The target is small ribosomal subunit protein uS9 from Planctomycetota: MVAVKKDKINGDALGTGRRKSSIARVRVRAGSGKVTINRKPLEAYFVNDQDREAIVQTLESCSVREAVDVLVRVHGGGTTGQAGAVRMGLARALVSFNEEHFHTLRDGDFLTRDSRMKERKKPGLRGARRGVQFSKR

The starting nanobody, numbered sequentially along the chain: QVQLQESGGGLVQAGGSLRLSCAASGSISNIVYEGWYRQAPGKEREFVAAILSGGFINYADSVKGRFTISRDNAKNTVYLQMNSLKPEDTAVYYCAVIVYLGKSPLYWGQGTQVTVSS

This is the structural model for those sequences.
């Protein structure tokens, strides 16, 4: 369950995310779409497209890409771990921003520790496809 | 489908006041964000003020203490009271909303001009 947290002074929506040894503290406020990571623009901090897209897609899933500003402090781990931590912290901050985001973010797997866009899945499909066995390949 | 109509812009002397209005109509039962933005010639559009879910209000630092956002639920209208206007407040002011009607984007009005003379 994701706790709703807001800054009592400014009303910024808050979220913390962790991925391996990376920890991200995320603030979301109304704004114009600026994303700042450790005082740098998103594009300057995360040069890898997959890392940036994970963050952008989280905002777009809630239709707030141009309606909020995001401020992040992240430390520890490598850039991929940091991007995962930021993604998780951002998803939690977006639930704090508007609790109706919870269902969208949960259904898109943005609220779990292994919710990276390029997660590997084992062969076989659970429930949704009814296929629990593979044909030999 | 959401229609937004801004009004209340105009020419005003520095130190003066204006009140902008944004009337929303159409499929508006699930509005979760109502905001004001502005764009001066040659500049990027910037955030001014918003009413968020739960009634929280955000202001840009440049307008805090001078501008007040409010809403009239009966008229589905959002207001921006602008006091102590400065020439740097000169811009086209746009209202914007988010409506949860499926995966709806941010909706924008057509804008209203505010010109503050020295």
């Amino acid at each position: 369950m994701v706790a709703v947290k807001k800054d009592k002074i400014n009303g910024d929506a808050l979220g913390t995310g962790r991925r391996k040894s990376s920890i991200a503290r995320v603030r979301v406020r109304a704004g114009s779409g600026k994303v700042t990571i450790n005082r740098k623009p998103l594009e300057a901090y995360f040069v890898n497209d997959q890392d940036r897209e994970a963050i952008v897609q989280t905002l777009e899933s809630c239709s707030v890409r141009e309606a909020v500003d995001v401020l992040v402090r992240v430390h520890g781990g490598g850039t991929t771990g940091q991007a995962g931590a930021v993604r998780m912290g951002l998803a939690r901050a977006l639930v704090s921003f508007n609790e109706e985001h919870f269902h969208t973010l949960r259904d898109g797997d943005f609220l779990t520790r292994d919710s990276r866009m390029k997660e590997r899945k084992k062969p076989g499909l659970r429930g949704a496809r009814r296929g629990v066995q593979f044909s030999k390949r | 489908q959401v229609q937004l109509q801004e009004s209340g812009g105009g020419l005003v002397q520095a130190g003066g006041s204006l009140r902008l209005s944004c009337a929303a109509s159409g499929s508006i039962s699930n509005i979760v964000y109502e905001g004001w933005y502005r764009q001066a010639p040659g500049k990027e559009r910037e955030f001014v003020a918003a009413i968020l879910s739960g009634g929280f209000i955000n202001y840009a630092d440049s307008v805090k203490g001078r501008f007040t956002i409010s809403r009239d639920n009966a008229k589905n209208t959002v207001y921006l009271q602008m006091n102590s206007l400065k020439p740097e407040d000169t811009a086209v002011y746009y209202c914007a909303v988010i409506v949860y009607l499926g995966k709806s984007p941010l909706y924008w009005g057509q804008g209203t001009q505010v010109t503050v003379s020295s």

All structures and binding changes here are computed predictions, and none has been checked by measurement.

The first candidate carries P105→I in the binder's CDR3, where proline makes no lasting contact with the target. Predicted affinity increases, and this becomes the best design so far. Isoleucine only grazes target S63, but binder S104 now packs against target C62, while binder L106 leaves target A67. Removing the rigid proline may let the loop settle differently.

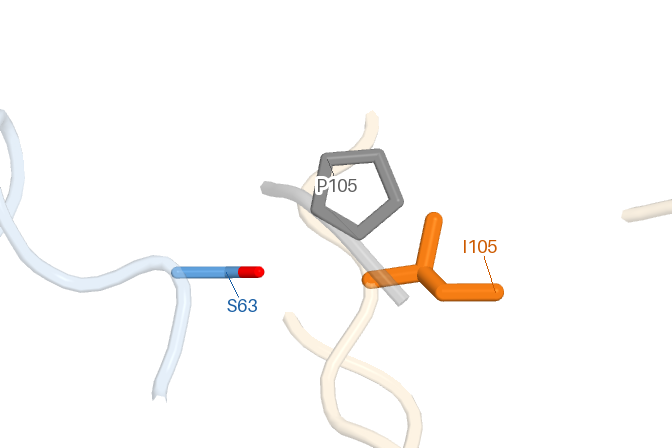
P105→I near target S63, with the old side chain gray, the new one orange and target residues blue. Only one of the repeated predictions is pictured each time, with dashes for its possible hydrogen bonds; the text goes by what most predictions agree on, which may be fewer bonds.

Next come L52→Y in CDR2 with L101→R and G102→R in CDR3. L52 rests on target F97, L101 has no steady partner, and G102 brushes target T104. Computed binding goes down sharply. No reliable bound structure emerges, so the loss cannot be assigned to any one mutation.

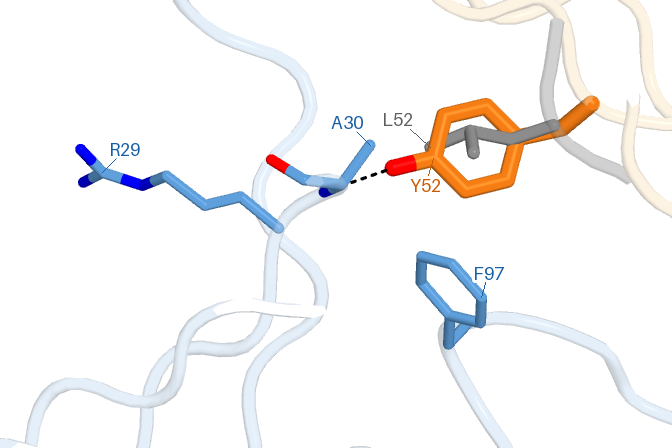
L52→Y with target R29, A30 and F97.

Y100→H changes a CDR3 tyrosine that lies against target E100. Predicted affinity is essentially unchanged, and tyrosine stays. Histidine makes only light contact with target E100 and T104, so a smaller ring seems tolerable here.

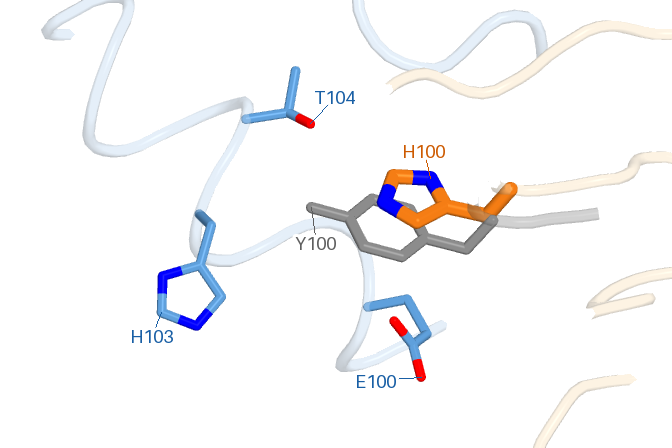
Y100→H with target E100, H103 and T104.

Another candidate combines Y33→P, L52→K and S53→G. In CDR1, Y33 packs against target A30, A67 and F97 and hydrogen-bonds to the A67 backbone. In CDR2, L52 and S53 contact target F97 and N98, respectively. This is expected to be a much weaker binder, and the complex cannot be modelled with confidence. Losing the well-connected tyrosine is a plausible cause, though the other mutations may contribute.

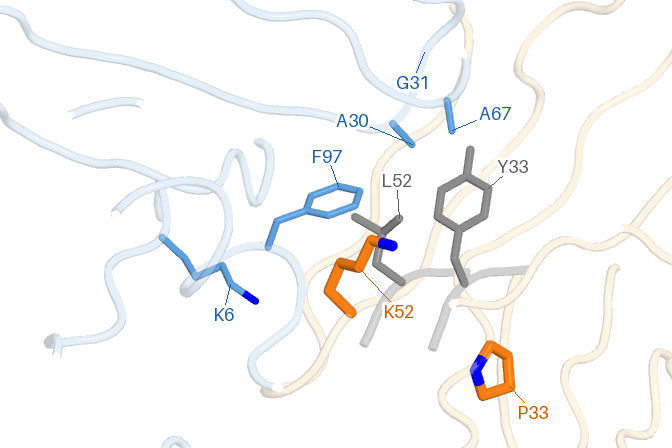
L52→K and Y33→P with target A30, G31, A67 and F97.

S104→Y replaces a CDR3 serine that sits against target C62, hydrogen-bonds to target H101 and bonds through its backbone to target S63. Predicted affinity decreases steeply, leaving no dependable binding geometry. A bulky ring probably cannot fit where the small serine makes its hydrogen bonds.

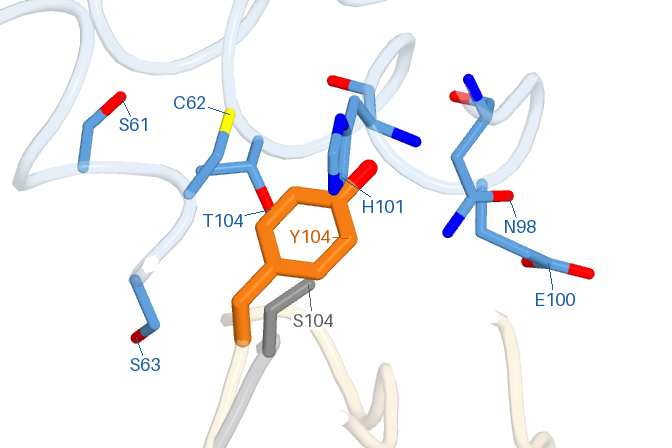
S104→Y with target C62, S63 and H101.

I105→V shortens the CDR3 residue that grazes target S63. Computed binding holds level, so isoleucine remains. Valine touches S63 just as lightly, suggesting that the extra carbon matters little. Elsewhere, binder N58 gains a hydrogen bond to the target N10 backbone, and binder S53 leaves target N98.

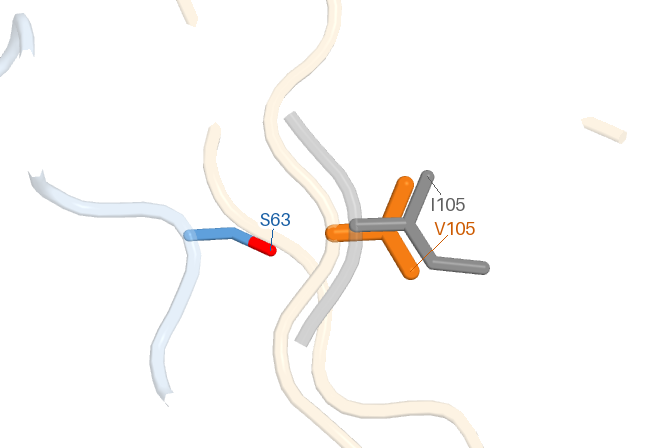
I105→V beside target S63.

L52→P, S104→D and L106→V are tried together. L52 contacts target F97, S104 engages target C62, S63 and H101, and L106 in CDR3 skims target S63 and E66. Computed binding drops a long way, with no trustworthy placement on the target. Proline could distort CDR2, or aspartate could put a charge in the serine's snug site, but these effects cannot be separated.

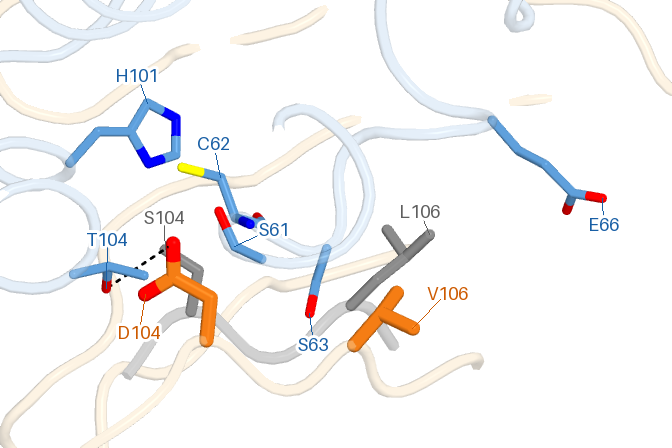
S104→D and L106→V with target C62, S63, E66 and H101.

S53→V alters the CDR2 serine lying against target N98. The candidate is expected to bind about equally well and is not carried forward. Valine makes the same contact, so the hydroxyl appears dispensable.

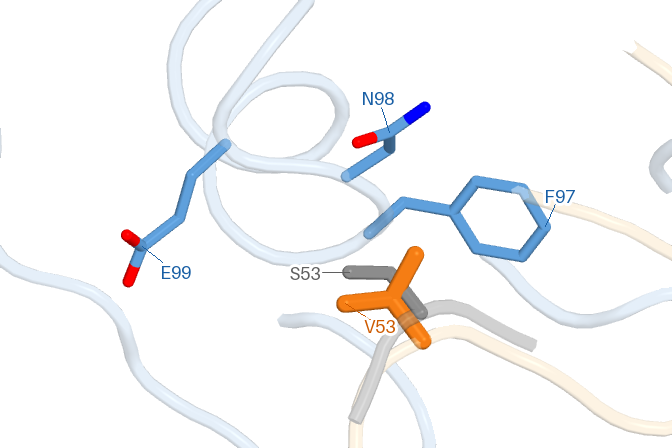
S53→V with target F97, N98 and E99.

F56→Y adds a hydroxyl to a CDR2 ring that just reaches target K6. Predicted affinity hardly moves, and phenylalanine is kept. Tyrosine packs more fully against K6, but that contact seems to add little.

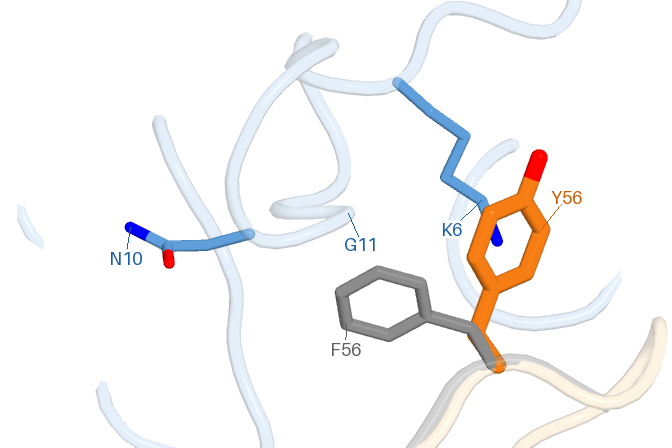
F56→Y with target K6, N10 and G11.

The next candidate joins L52→E, F56→Y and I105→Y. L52 leans on target F97, while F56 and I105 lightly touch target K6 and S63, respectively. It is expected to be a far weaker binder, with no convincing complex. Since F56→Y is neutral alone, suspicion falls on the charge beside hydrophobic F97 or the added bulk at binder position 105.

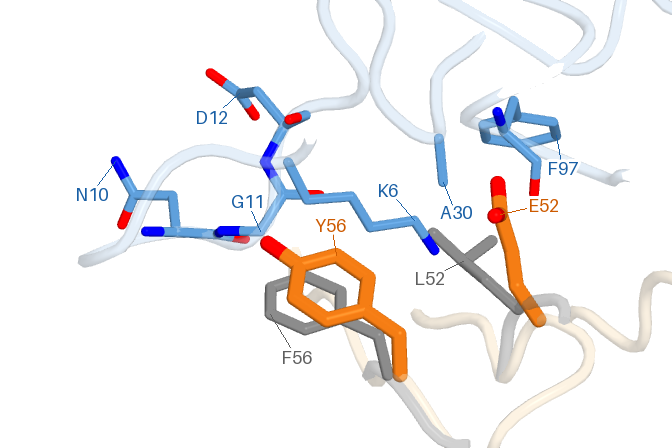
L52→E and F56→Y with target K6, N10, A30 and F97.

Y33→F, F56→L and L106→P change a residue in each CDR. Y33 contacts target A30, A67 and F97, F56 brushes target K6, and L106 skims target S63 and E66. Predicted affinity decreases greatly, and the binder's position becomes uncertain. Phenylalanine lacks the hydroxyl for bonding to the A67 backbone, and proline may strain CDR3, but neither is tested alone.

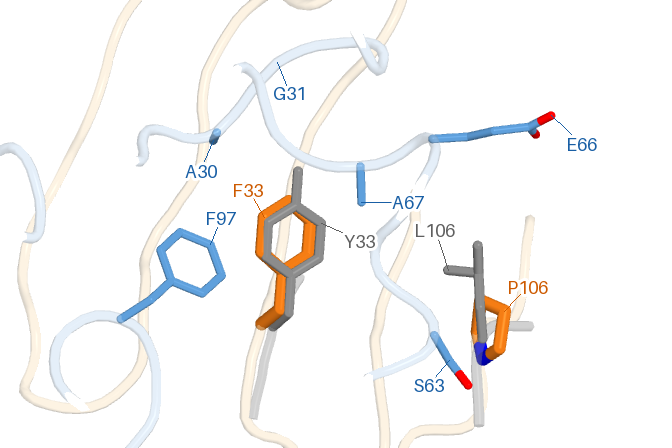
Y33→F and L106→P with target A30, E66, A67 and F97.

G102→S adds a small side chain where CDR3 grazes target T104. Computed binding stays about the same, so glycine remains. Serine finds no steady partner, which suggests the original contact contributes little.

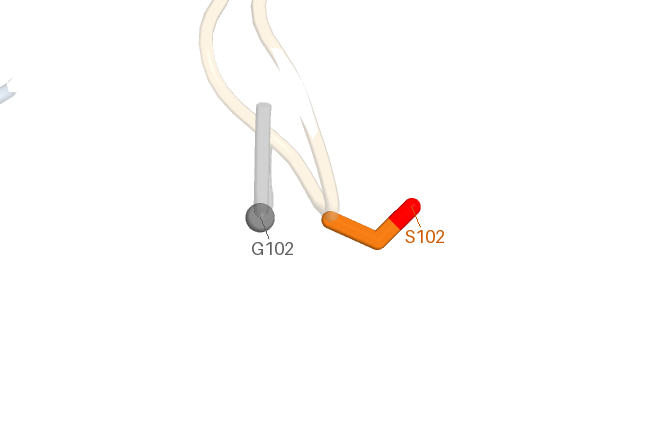
G102→S, with no target residue close enough to be drawn.

L52→K, F56→Y and N58→M all fall in CDR2. L52 contacts target F97, F56 just reaches target K6, and N58 packs against target A30 and hydrogen-bonds to its backbone. Computed binding goes down heavily, and no reliable complex forms. Methionine cannot reproduce that hydrogen bond, and lysine brings a charge near F97, so either could be responsible.

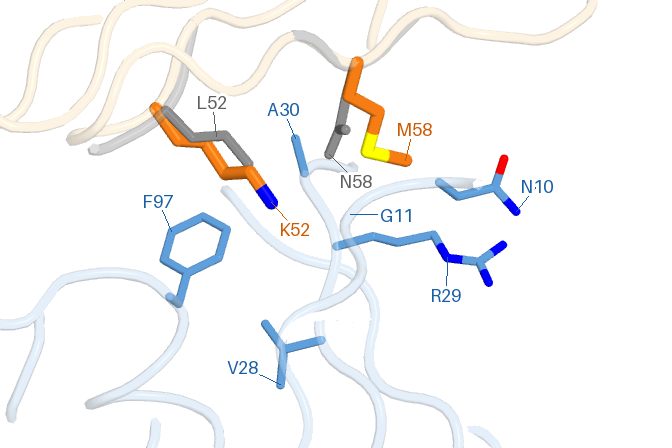
L52→K and N58→M with target R29, A30 and F97.

I98→L, L101→R and G102→R all lie in CDR3. I98 lightly touches target S63, V64 and A67, L101 has no stable contact, and G102 brushes target T104. This is expected to be a much stronger binder, and all three mutations enter the best design so far.

Leucine packs against target A67, while neither arginine has a steady partner. Binder V32 gains contact with target F97, binder Y100 with target H101, and binder N58 bonds to the target N10 backbone. Binder Y33 loses its packing on target A67, binder Y37 its bond to that residue's backbone, and binder S53 its contact with target N98. Leucine's shape may seat the loop better, but the gain belongs to the three mutations as a set.

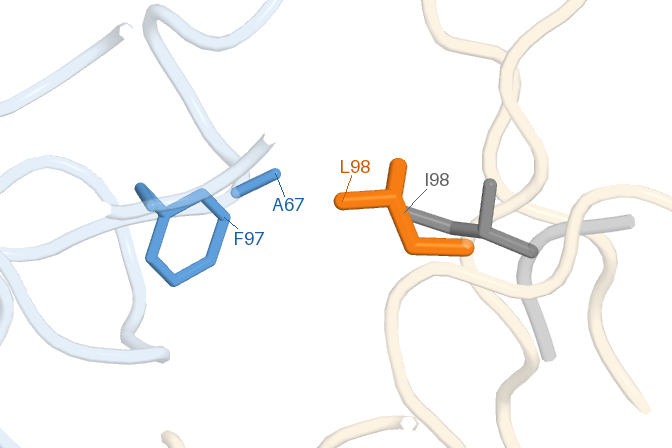
I98→L with target A67 and F97.

Y100→N replaces a tyrosine that now packs against target E100 and H101 and hydrogen-bonds to target T104. Predicted affinity decreases, so tyrosine stays. Asparagine only skims target C62, N98, E100 and H101. It may be too small to fill this space, although histidine was tolerated before CDR3 changed.

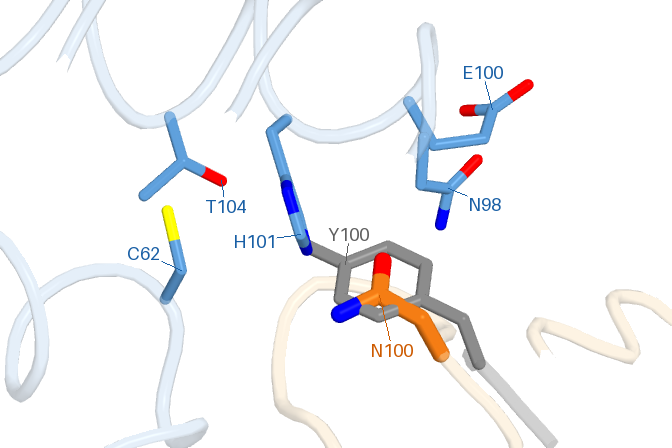
Y100→N with target N98, E100, H101 and T104.

Y100→R swaps out the same tyrosine, with its contacts to target E100, H101 and T104. Computed binding goes up, making this the best design so far. Arginine packs against target N98 and E100, and its length and positive charge plausibly suit the acidic E100, though no salt bridge is seen. Binder F56 also settles against target K8, I9 and N10, while binder S104 loses a bond to the target C62 backbone and its packing on target S63.

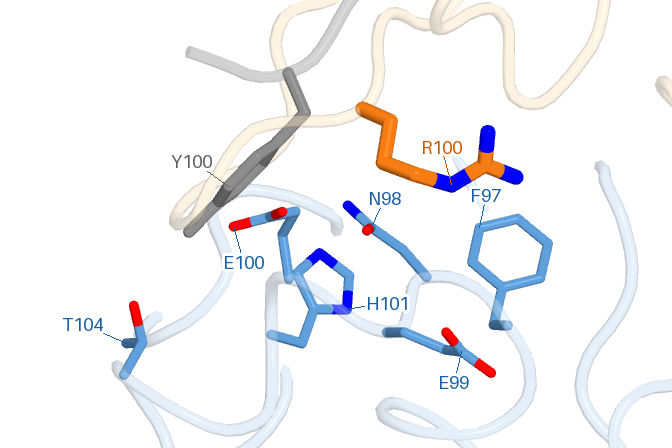
Y100→R with target N98, E99, E100 and H101.

L52→Y is now tried alone, at a point where the CDR2 leucine only grazes target G11. The candidate is expected to be a stronger binder and is kept. Tyrosine hydrogen-bonds to the target A30 backbone, which leucine's side chain cannot do, and binder L106 regains target A67. That bond probably helps. The same mutation fared badly alongside R101 and R102 before L98 and R100 were present, so its value appears to depend on the surrounding design.

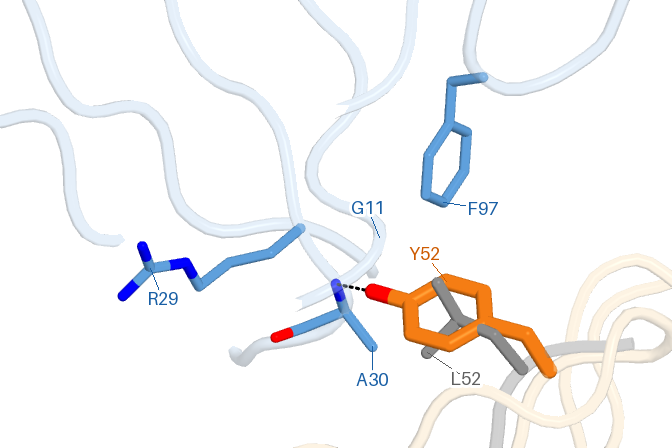
L52→Y with target G11, R29, A30 and F97.

This is the best design overall, combining L52→Y, I98→L, Y100→R, L101→R, G102→R and P105→I. Its interface is modelled with confidence, and its predicted affinity is far above that of the start: QVQLQESGGGLVQAGGSLRLSCAASGSISNIVYEGWYRQAPGKEREFVAAIYSGGFINYADSVKGRFTISRDNAKNTVYLQMNSLKPEDTAVYYCAVLVRRRKSILYWGQGTQVTVSS

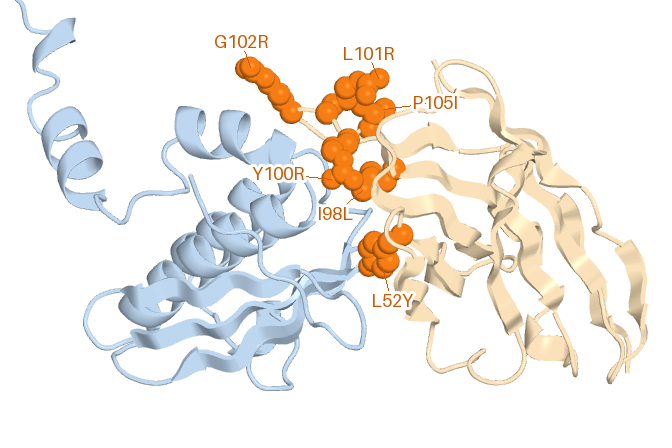
The final complex, with the target pale blue, the binder pale orange and the mutated side chains as orange spheres.

The predictions favor a binder that covers the hydrophobic patch of target A30, A67 and F97 while hydrogen-bonding to the nearby backbone. Binder V32, Y33, L98 and L106 supply much of that packing, helped by framework F47 on target A30 and G31. Tyrosines suit binder positions 33, 37 and 52, where they bond to the backbones of target A67, G31 and A30, respectively. An aromatic ring at binder position 56 lies along the target loop from K8 to G11.

In CDR3, the predictions favor a long, positive side chain at position 100 beside target N98 and E100, and a small serine at 104, which in the final model bonds to target C62, N98 and H101. Isoleucine or valine serves at 105. Binder R101 and R102 end up bonding through their backbones to target N98 and T104, with R102 also against target H103, but neither is shown to need its charge. Binder K103 rests against target S61, C62 and T104.

The clearest things to avoid are a bulky ring at binder position 104 and asparagine at 100. Replacing Y33 or putting a charge or proline at 52 also looks risky, though that evidence comes only from combined mutations.